Fitting a nanobody to a rubredoxin-like protein

An exposed strand offers backbone groups for hydrogen bonding, but they sit among charged side chains that are comfortable in water. A proline-rich loop offers nonpolar rings, but few hydrogen-bond donors. This site on a bacterial rubredoxin-like protein put both surfaces next to each other, and a 126-residue nanobody had to accommodate them together.

The target sequence: MTLYPVVLMGISLIQYGEDIMATTGEKPGKGAYYCEKCGQRVDLDDHTDTLPPCPKCAHTKYKKG

The starting nanobody: EVQLQASGGGLVQAGGSLRLSCAASGRISADDIDAWFRQAPGKEREFVTAIRWAEGNASYTDSVKGRFTISRDNAKNTVYLEMNSLKPEDTAVYYCATIEFPKYNGGYYRGLKWYWGQGTQVTVSS

Here is the predicted structure of the unmutated complex.
Amino acid sequence: MTLYPVVLMGISLIQYGEDIMATTGEKPGKGAYYCEKCGQRVDLDDHTDTLPPCPKCAHTKYKKG
Amino acid sequence: EVQLQASGGGLVQAGGSLRLSCAASGRISADDIDAWFRQAPGKEREFVTAIRWAEGNASYTDSVKGRFTISRDNAKNTVYLEMNSLKPEDTAVYYCATIEFPKYNGGYYRGLKWYWGQGTQVTVSS
Repeated sequence: MTLYPVVLMGISLIQYGEDIMATTGEKPGKGAYYCEKCGQRVDLDDHTDTLPPCPKCAHTKYKKG
Repeated sequence: EVQLQASGGGLVQAGGSLRLSCAASGRISADDIDAWFRQAPGKEREFVTAIRWAEGNASYTDSVKGRFTISRDNAKNTVYLEMNSLKPEDTAVYYCATIEFPKYNGGYYRGLKWYWGQGTQVTVSS
């Protein structure tokens, strides 16, 4: 039972097809963002909001939920 | 309202070192994050490093790992950026920021607020 390589270390299931990633300092749009390292969710309420460092671990990369 | 004052910029030769300071005007919440960003001419402002105020864990953009160190002095409400082994591509205006997360809502944060300091110029000559 082998999934597409994207799932080897990440939690992106093949049935969804793609990860949308965003980085601290970008303005990636409204929505829920999950820290790549620790999973902490941060919501951006406005399309002009700048994605912050993770409030739990300071990591800078997120998956869009 | 937090006010931030960045200082310590200057002209330095490649391979040199500088220390930037970012003083905050009041107490910072334990949940706040302090960060450094930089902006080179003609480029967008980019993330450099961040530290959680309370626990001190930090992150760095790949291009500065091993050369830059973020730290804090709680008694002075001040965040520092030690920059070593400087390269010409580090030339930029450096900005400090504090990010406040005023709403924690059942396991997630929202309603974030950014506070920015004025920039300090760092110029690295070859």

Every structure and binding outcome here was a computational prediction, and none was measured in an experiment. Residues are numbered sequentially along each chain, without an antibody numbering scheme.

In the starting model, the binder's CDR3 loop ran along target residues Q40 to D45 and reached over P52, P53 and P55. CDR1 also touched the prolines, CDR2 met the stretch from P53 to A58, and framework residue F47 rested on target T24 and T60. A script chose the swaps, which all refer to binder positions, and each variant was compared with the baseline, the best design up to that point.

Against the starting design, I99L+Y109M was predicted to make a far poorer binder. In CDR3, I99 had touched target P52 and P53, whereas leucine reached only P52. Methionine at 109 kept the backbone hydrogen bonds to target R41 and D43, but traded the tyrosine's contact with Q40 for V42. Losing a flat ring may have loosened the fit, though either swap could have been responsible.

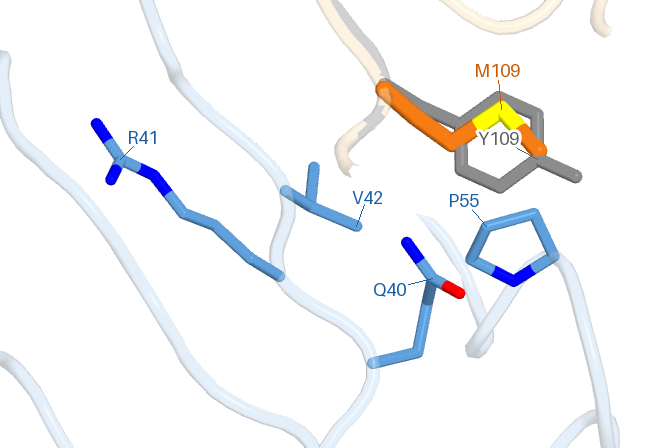
Y109M near target Q40, R41, V42 and P55, with the old side chain gray, the new one orange and target residues blue. Here and below, any dashes link polar atoms that lie close in one sampled model; some don't hold up in repeat predictions, and the text doesn't count them.

The modelled interaction of A58T+Y109F gained strength over the baseline. Binder position 58, in CDR2, only grazed the target before and after. Phenylalanine at 109 kept the tyrosine's backbone bonds and its contacts with target Q40 and P55, and both it and binder F101 now touched V42. A ring without a hydroxyl plausibly suited this partly nonpolar spot, although the swaps were not separated. Both were carried forward.

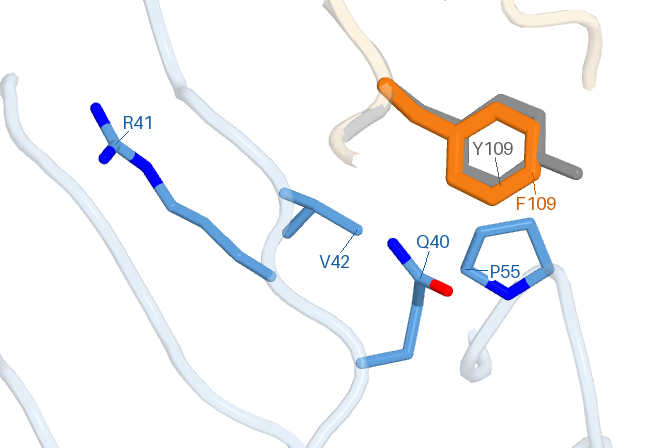
Y109F beside target Q40, R41, V42 and P55.

Following Y108E+G111Y, the complex showed severely impaired predicted binding. In CDR3, Y108 had lain across target R41 and D43. Glutamate formed a salt bridge with R41 but also put negative charge near D43, which may have offset the benefit. Tyrosine at 111 barely reached target D45, like the glycine it replaced, yet could have restricted the loop's backbone. Binder F101 and F109 both lost touch with V42.

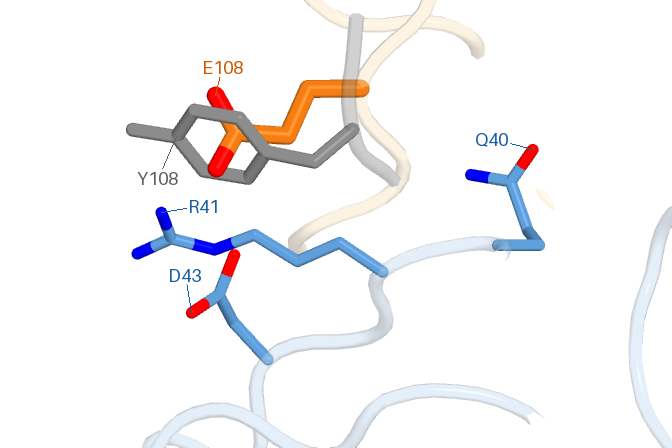
Y108E alongside target Q40, R41 and D43.

D34S+R110S was predicted to give a better binder than the baseline. Position 34, in CDR1, made no lasting target contact as either residue. In CDR3, R110 had rested against target D43, while serine only brushed D43 and D45. The contacts did not explain the gain, and those from binder F101 and F109 to V42 even disappeared. Both serines joined the baseline.

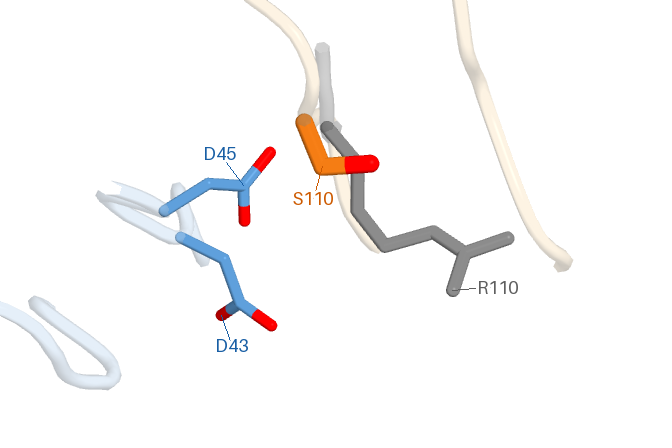
R110S near target D43 and D45.

The Y108F+L112M variant roughly kept the baseline's computed strength. Phenylalanine covered target R41 and D43 as tyrosine had, suggesting that the hydroxyl was dispensable. Farther along CDR3, methionine retained leucine's contact with target P52 and added L44, while binder I99 slipped off P52 and G111 lost its backbone bond to D45. Neither swap was kept.

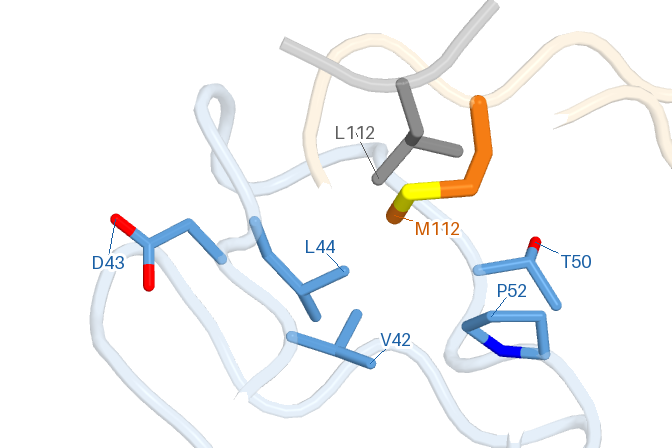
L112M among target V42, D43, L44, T50 and P52.

With F109Y+L112F, predicted binding was essentially unchanged. The restored tyrosine made the same contacts as F109, so either ring appeared acceptable. Phenylalanine at 112 spread beyond target P52 to V42 and L44, a chemically sensible match, but binder G111 again lost its bond to D45. The extra nonpolar contact brought no net gain, and the baseline stayed.

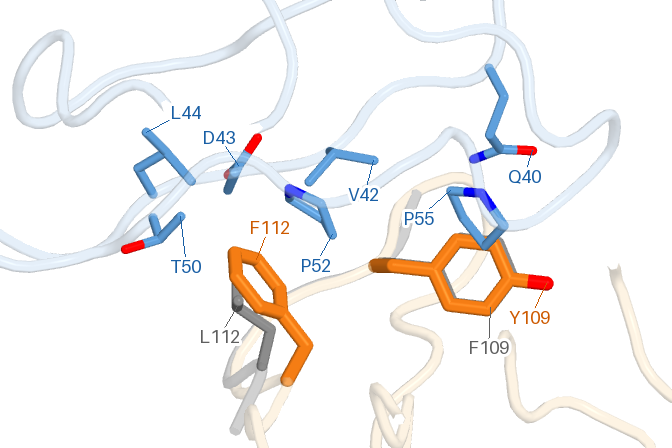
F109Y and L112F with target Q40, V42, L44, P52 and P55.

I33G+Y108G was expected to leave the nanobody a poorer binder. In CDR1, I33 had sat on target P53 and P55, and glycine held neither. Glycine at 108 gave up the tyrosine's coverage of target R41 and D43, merely skimming Q40 and R41. Each swap removed packing surface and added backbone freedom, so both could have contributed.

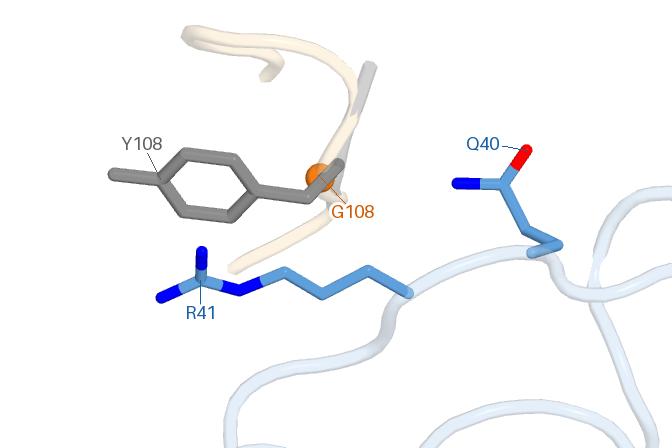
Y108G near target Q40 and R41, with the old binder laid onto the new pose.

The predicted interaction of F109P+S110R lost strength against the baseline. Proline still touched target Q40 and P55, but it has no backbone NH to donate, and the hydrogen bond to R41 vanished. Binder G107 also lost its bond to Q40. Arginine at 110 formed salt bridges with target D43 and D45, where serine had hardly made contact. Those charge pairs apparently could not make up for the disturbed backbone pairing, and the arginine may have carried a cost of its own.

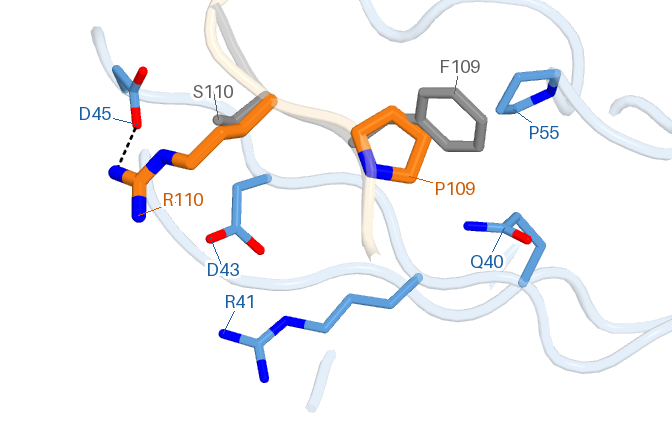
F109P and S110R with target Q40, R41, D43, D45 and P55.

After L112M+W114T, the complex showed impaired binding in the model. Methionine extended from target P52 to L44 and D49. Near the end of CDR3, W114 had covered target T50 and P52 and hydrogen-bonded to the T50 backbone, and threonine did none of this. Since L112M had appeared in a neutral variant, losing the tryptophan's broad ring and NH donor was the likelier cause.

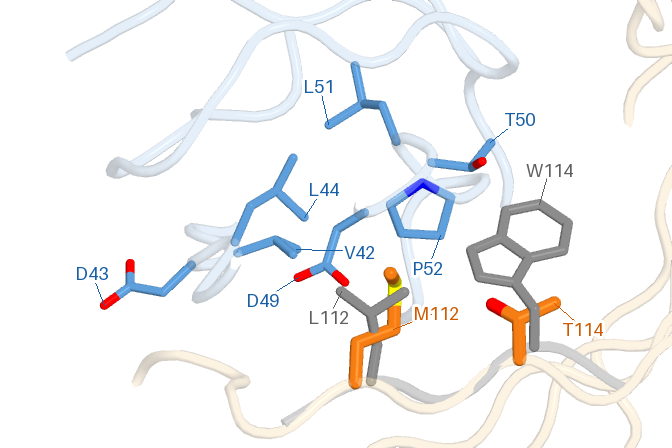
L112M and W114T with target L44, D49, T50 and P52.

G107A+Y108K was predicted to leave binding about where it was. Alanine preserved the glycine's backbone hydrogen bond to target Q40. Lysine lay across target R41 and D43 as tyrosine had, forming a salt bridge with D43 while bringing like charge near R41. Attraction and repulsion may have cancelled, with the long side chain still supplying packing. The pair was not adopted.

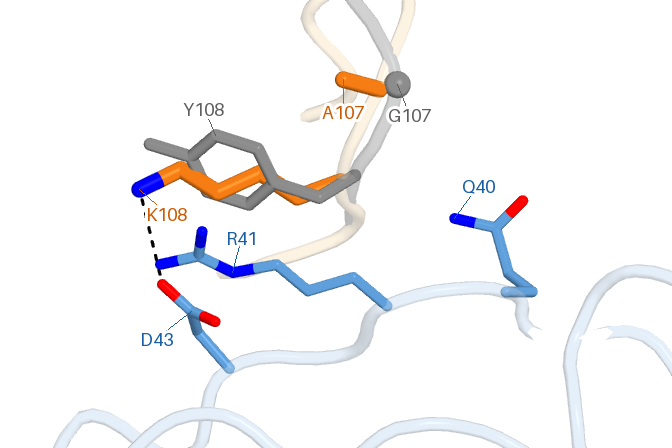
G107A and Y108K beside target Q40, R41 and D43.

The F109V+W114R variant lost a great deal of predicted strength. No reliable bound arrangement emerged, so its contacts could not be read. The swaps removed the ring lying on target Q40 and P55 and the one lying on T50 and P52. Short valine and charged arginine were plausibly poor substitutes for those flat surfaces.

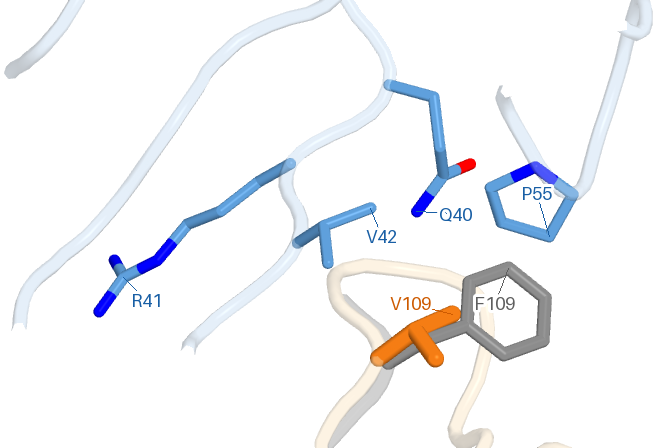
F109V shown with target Q40, R41, V42 and P55.

Following Y108T+S110F, modelled binding was about the same, and the baseline stood. Threonine still touched target R41 and D43, so position 108 did not seem to need a ring. Phenylalanine at 110 only grazed D43, much as serine had, which suggested that its added bulk found little to cover.

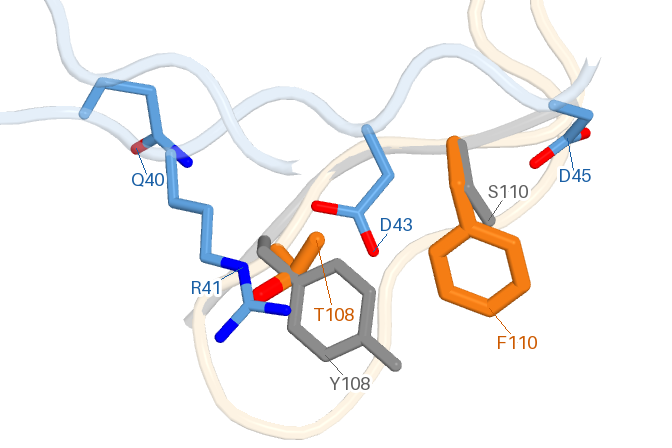
Y108T and S110F near target Q40, R41, D43 and D45.

Against the baseline, R52E+L112W made a poorer binder in the prediction. The binder's R52, in CDR2, had lain along target P55, K56 and C57 and hydrogen-bonded to the backbone of P55 and K56. Glutamate cannot ordinarily donate such bonds, and it barely met the loop. Tryptophan at 112 kept target P52, added V42, D43 and L44, and bonded to the T50 backbone, although binder G111 lost its bond to D45. Giving up the arginine seemed the more probable cost.

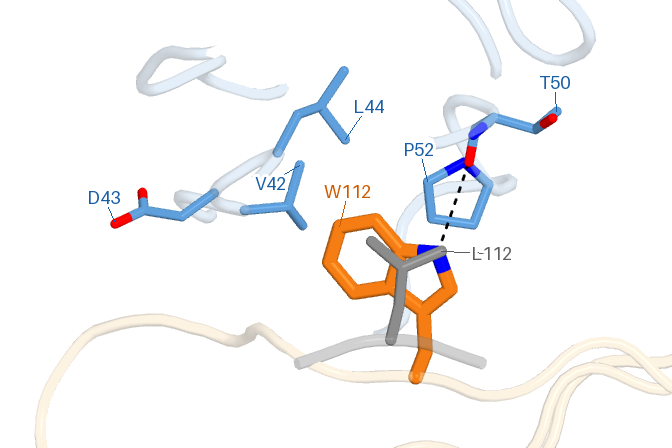
L112W among target V42, D43, L44, T50 and P52.

The computed interaction of N57D+S110T held close to the baseline's strength. In CDR2, binder N57 had touched target C57, whereas aspartate only skirted K56, C57 and A58, forming no salt bridge with the lysine. Threonine at 110 gained a hydrogen bond to target D45. Such a bond may be worth little when water can do the same job, and neither swap was retained.

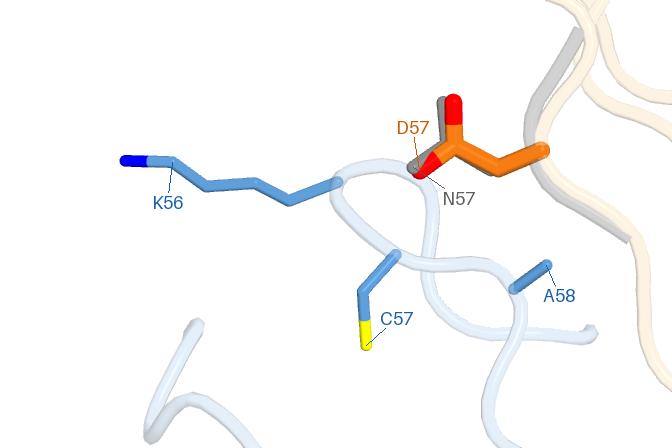
N57D near target K56, C57 and A58.

With A50L+L112R, predicted binding was badly impaired, and the model could not place the binder with confidence. Binder A50, in CDR2, had sat against target P53, and L112 against P52. Leucine might have crowded the first spot, and arginine might have brought charge into the nonpolar second one, but neither idea could be checked against contacts.

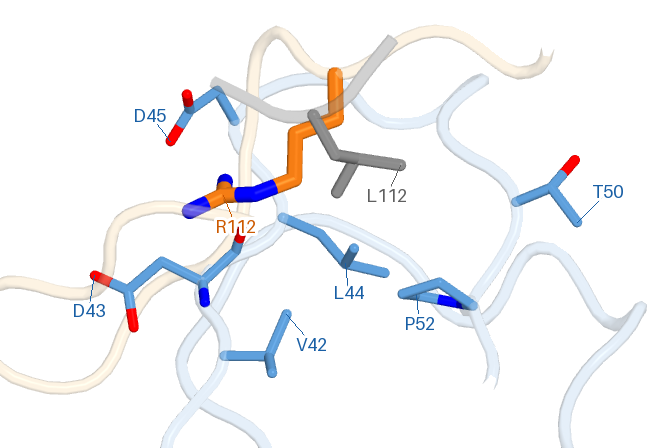
L112R with target V42, D43, L44, D45, T50 and P52, the variant laid onto the earlier design's pose.

I33F+N57T was predicted to yield a binder about equal to the baseline. Phenylalanine kept the isoleucine's contacts with target P53 and P55 and added C54 and A58, while threonine at 57 loosened the contact with target C57. Binder A50 came off P53, and R52 lost its hydrogen bonds to the target backbone. The larger ring may have offset those losses, which also suggested that the arginine's bonds were not indispensable. The baseline was kept.

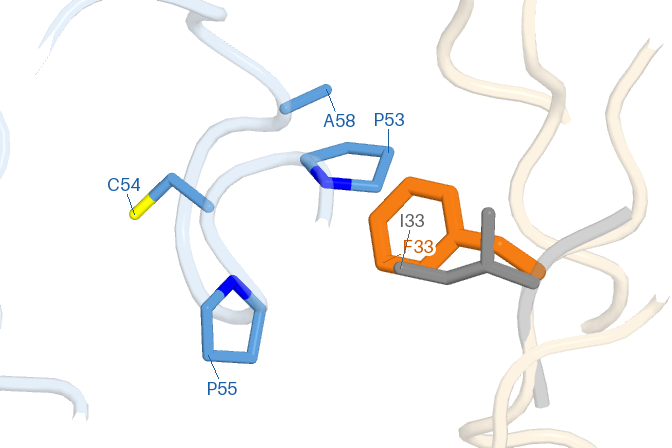
I33F with target P53, C54, P55 and A58, the old binder laid onto the new pose.

The R52E+I99H variant fell far below the baseline in predicted strength, and no trustworthy pose was found. It removed the arginine that lay along target P55 to C57 and put a polar ring where isoleucine had met target P52. The drop was larger than in the earlier R52E variant, hinting that histidine added harm, although the accompanying swap there had been different.

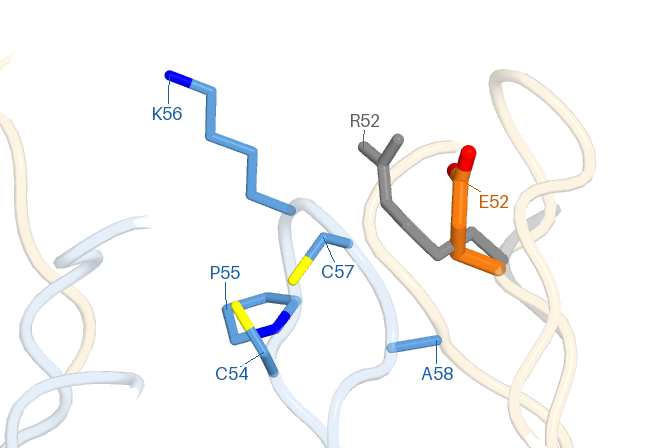
R52E shown with target C54, P55, K56, C57 and A58.

Following F101M+F109M, the complex showed greatly impaired computed binding. In CDR3, methionine at 101 still touched target P52 and P55, as phenylalanine had. At 109, the packing against target Q40 and P55 and the backbone bonds to R41 and D43 all disappeared, leaving only a glancing contact with D43. Both variants with M109 fared very poorly, consistent with a rigid ring helping to seat this segment, though neither isolated the swap.

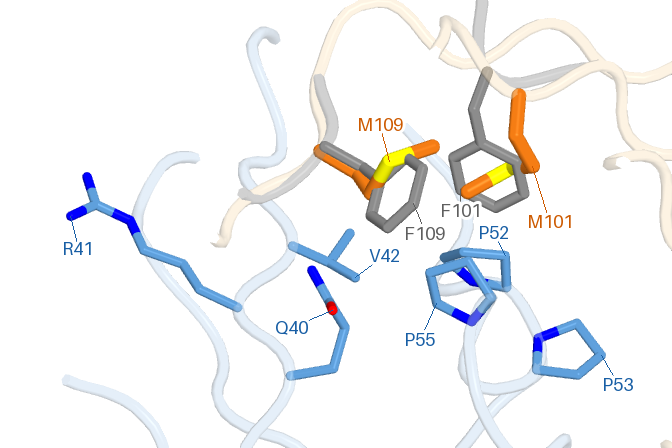
F101M and F109M with target Q40, R41, V42, P52, P53 and P55.

The best design overall carried D34S+A58T+Y109F+R110S. It was predicted to bind better than the starting nanobody, with moderate confidence in the modelled interface.

Its sequence: EVQLQASGGGLVQAGGSLRLSCAASGRISADDISAWFRQAPGKEREFVTAIRWAEGNTSYTDSVKGRFTISRDNAKNTVYLEMNSLKPEDTAVYYCATIEFPKYNGGYFSGLKWYWGQGTQVTVSS

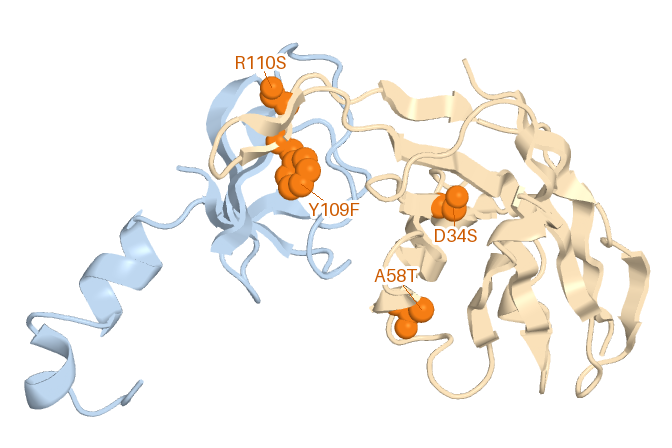
The final complex, with the target pale blue, the binder pale orange and the side chains that differ from the start as orange spheres.

For this target, the predictions favored a CDR3 backbone paired with R41 and D43, supported by an aromatic residue at binder position 109. Phenylalanine and tyrosine both served, while variants with methionine, valine or proline fell back. Over the target's prolines, they favored nonpolar side chains: isoleucine or phenylalanine at binder position 33, A50, I99, F101, leucine or a similar hydrophobe at 112, and W114, which also bonded to the target's T50 backbone. Along target P55 to C57, they favored arginine over glutamate at binder position 52.

Binder position 108 accepted aromatic residues, threonine or lysine, though variants with glycine or glutamate did worse. Position 110 was permissive, and serine was enough. Because the swaps came in pairs, these preferences remain inferences. The predictions argued against stripping side chains from the proline patch, placing charge on it, or disrupting the backbone pairing, and they gave no reason to chase salt bridges with the target's R41, D43 or D45.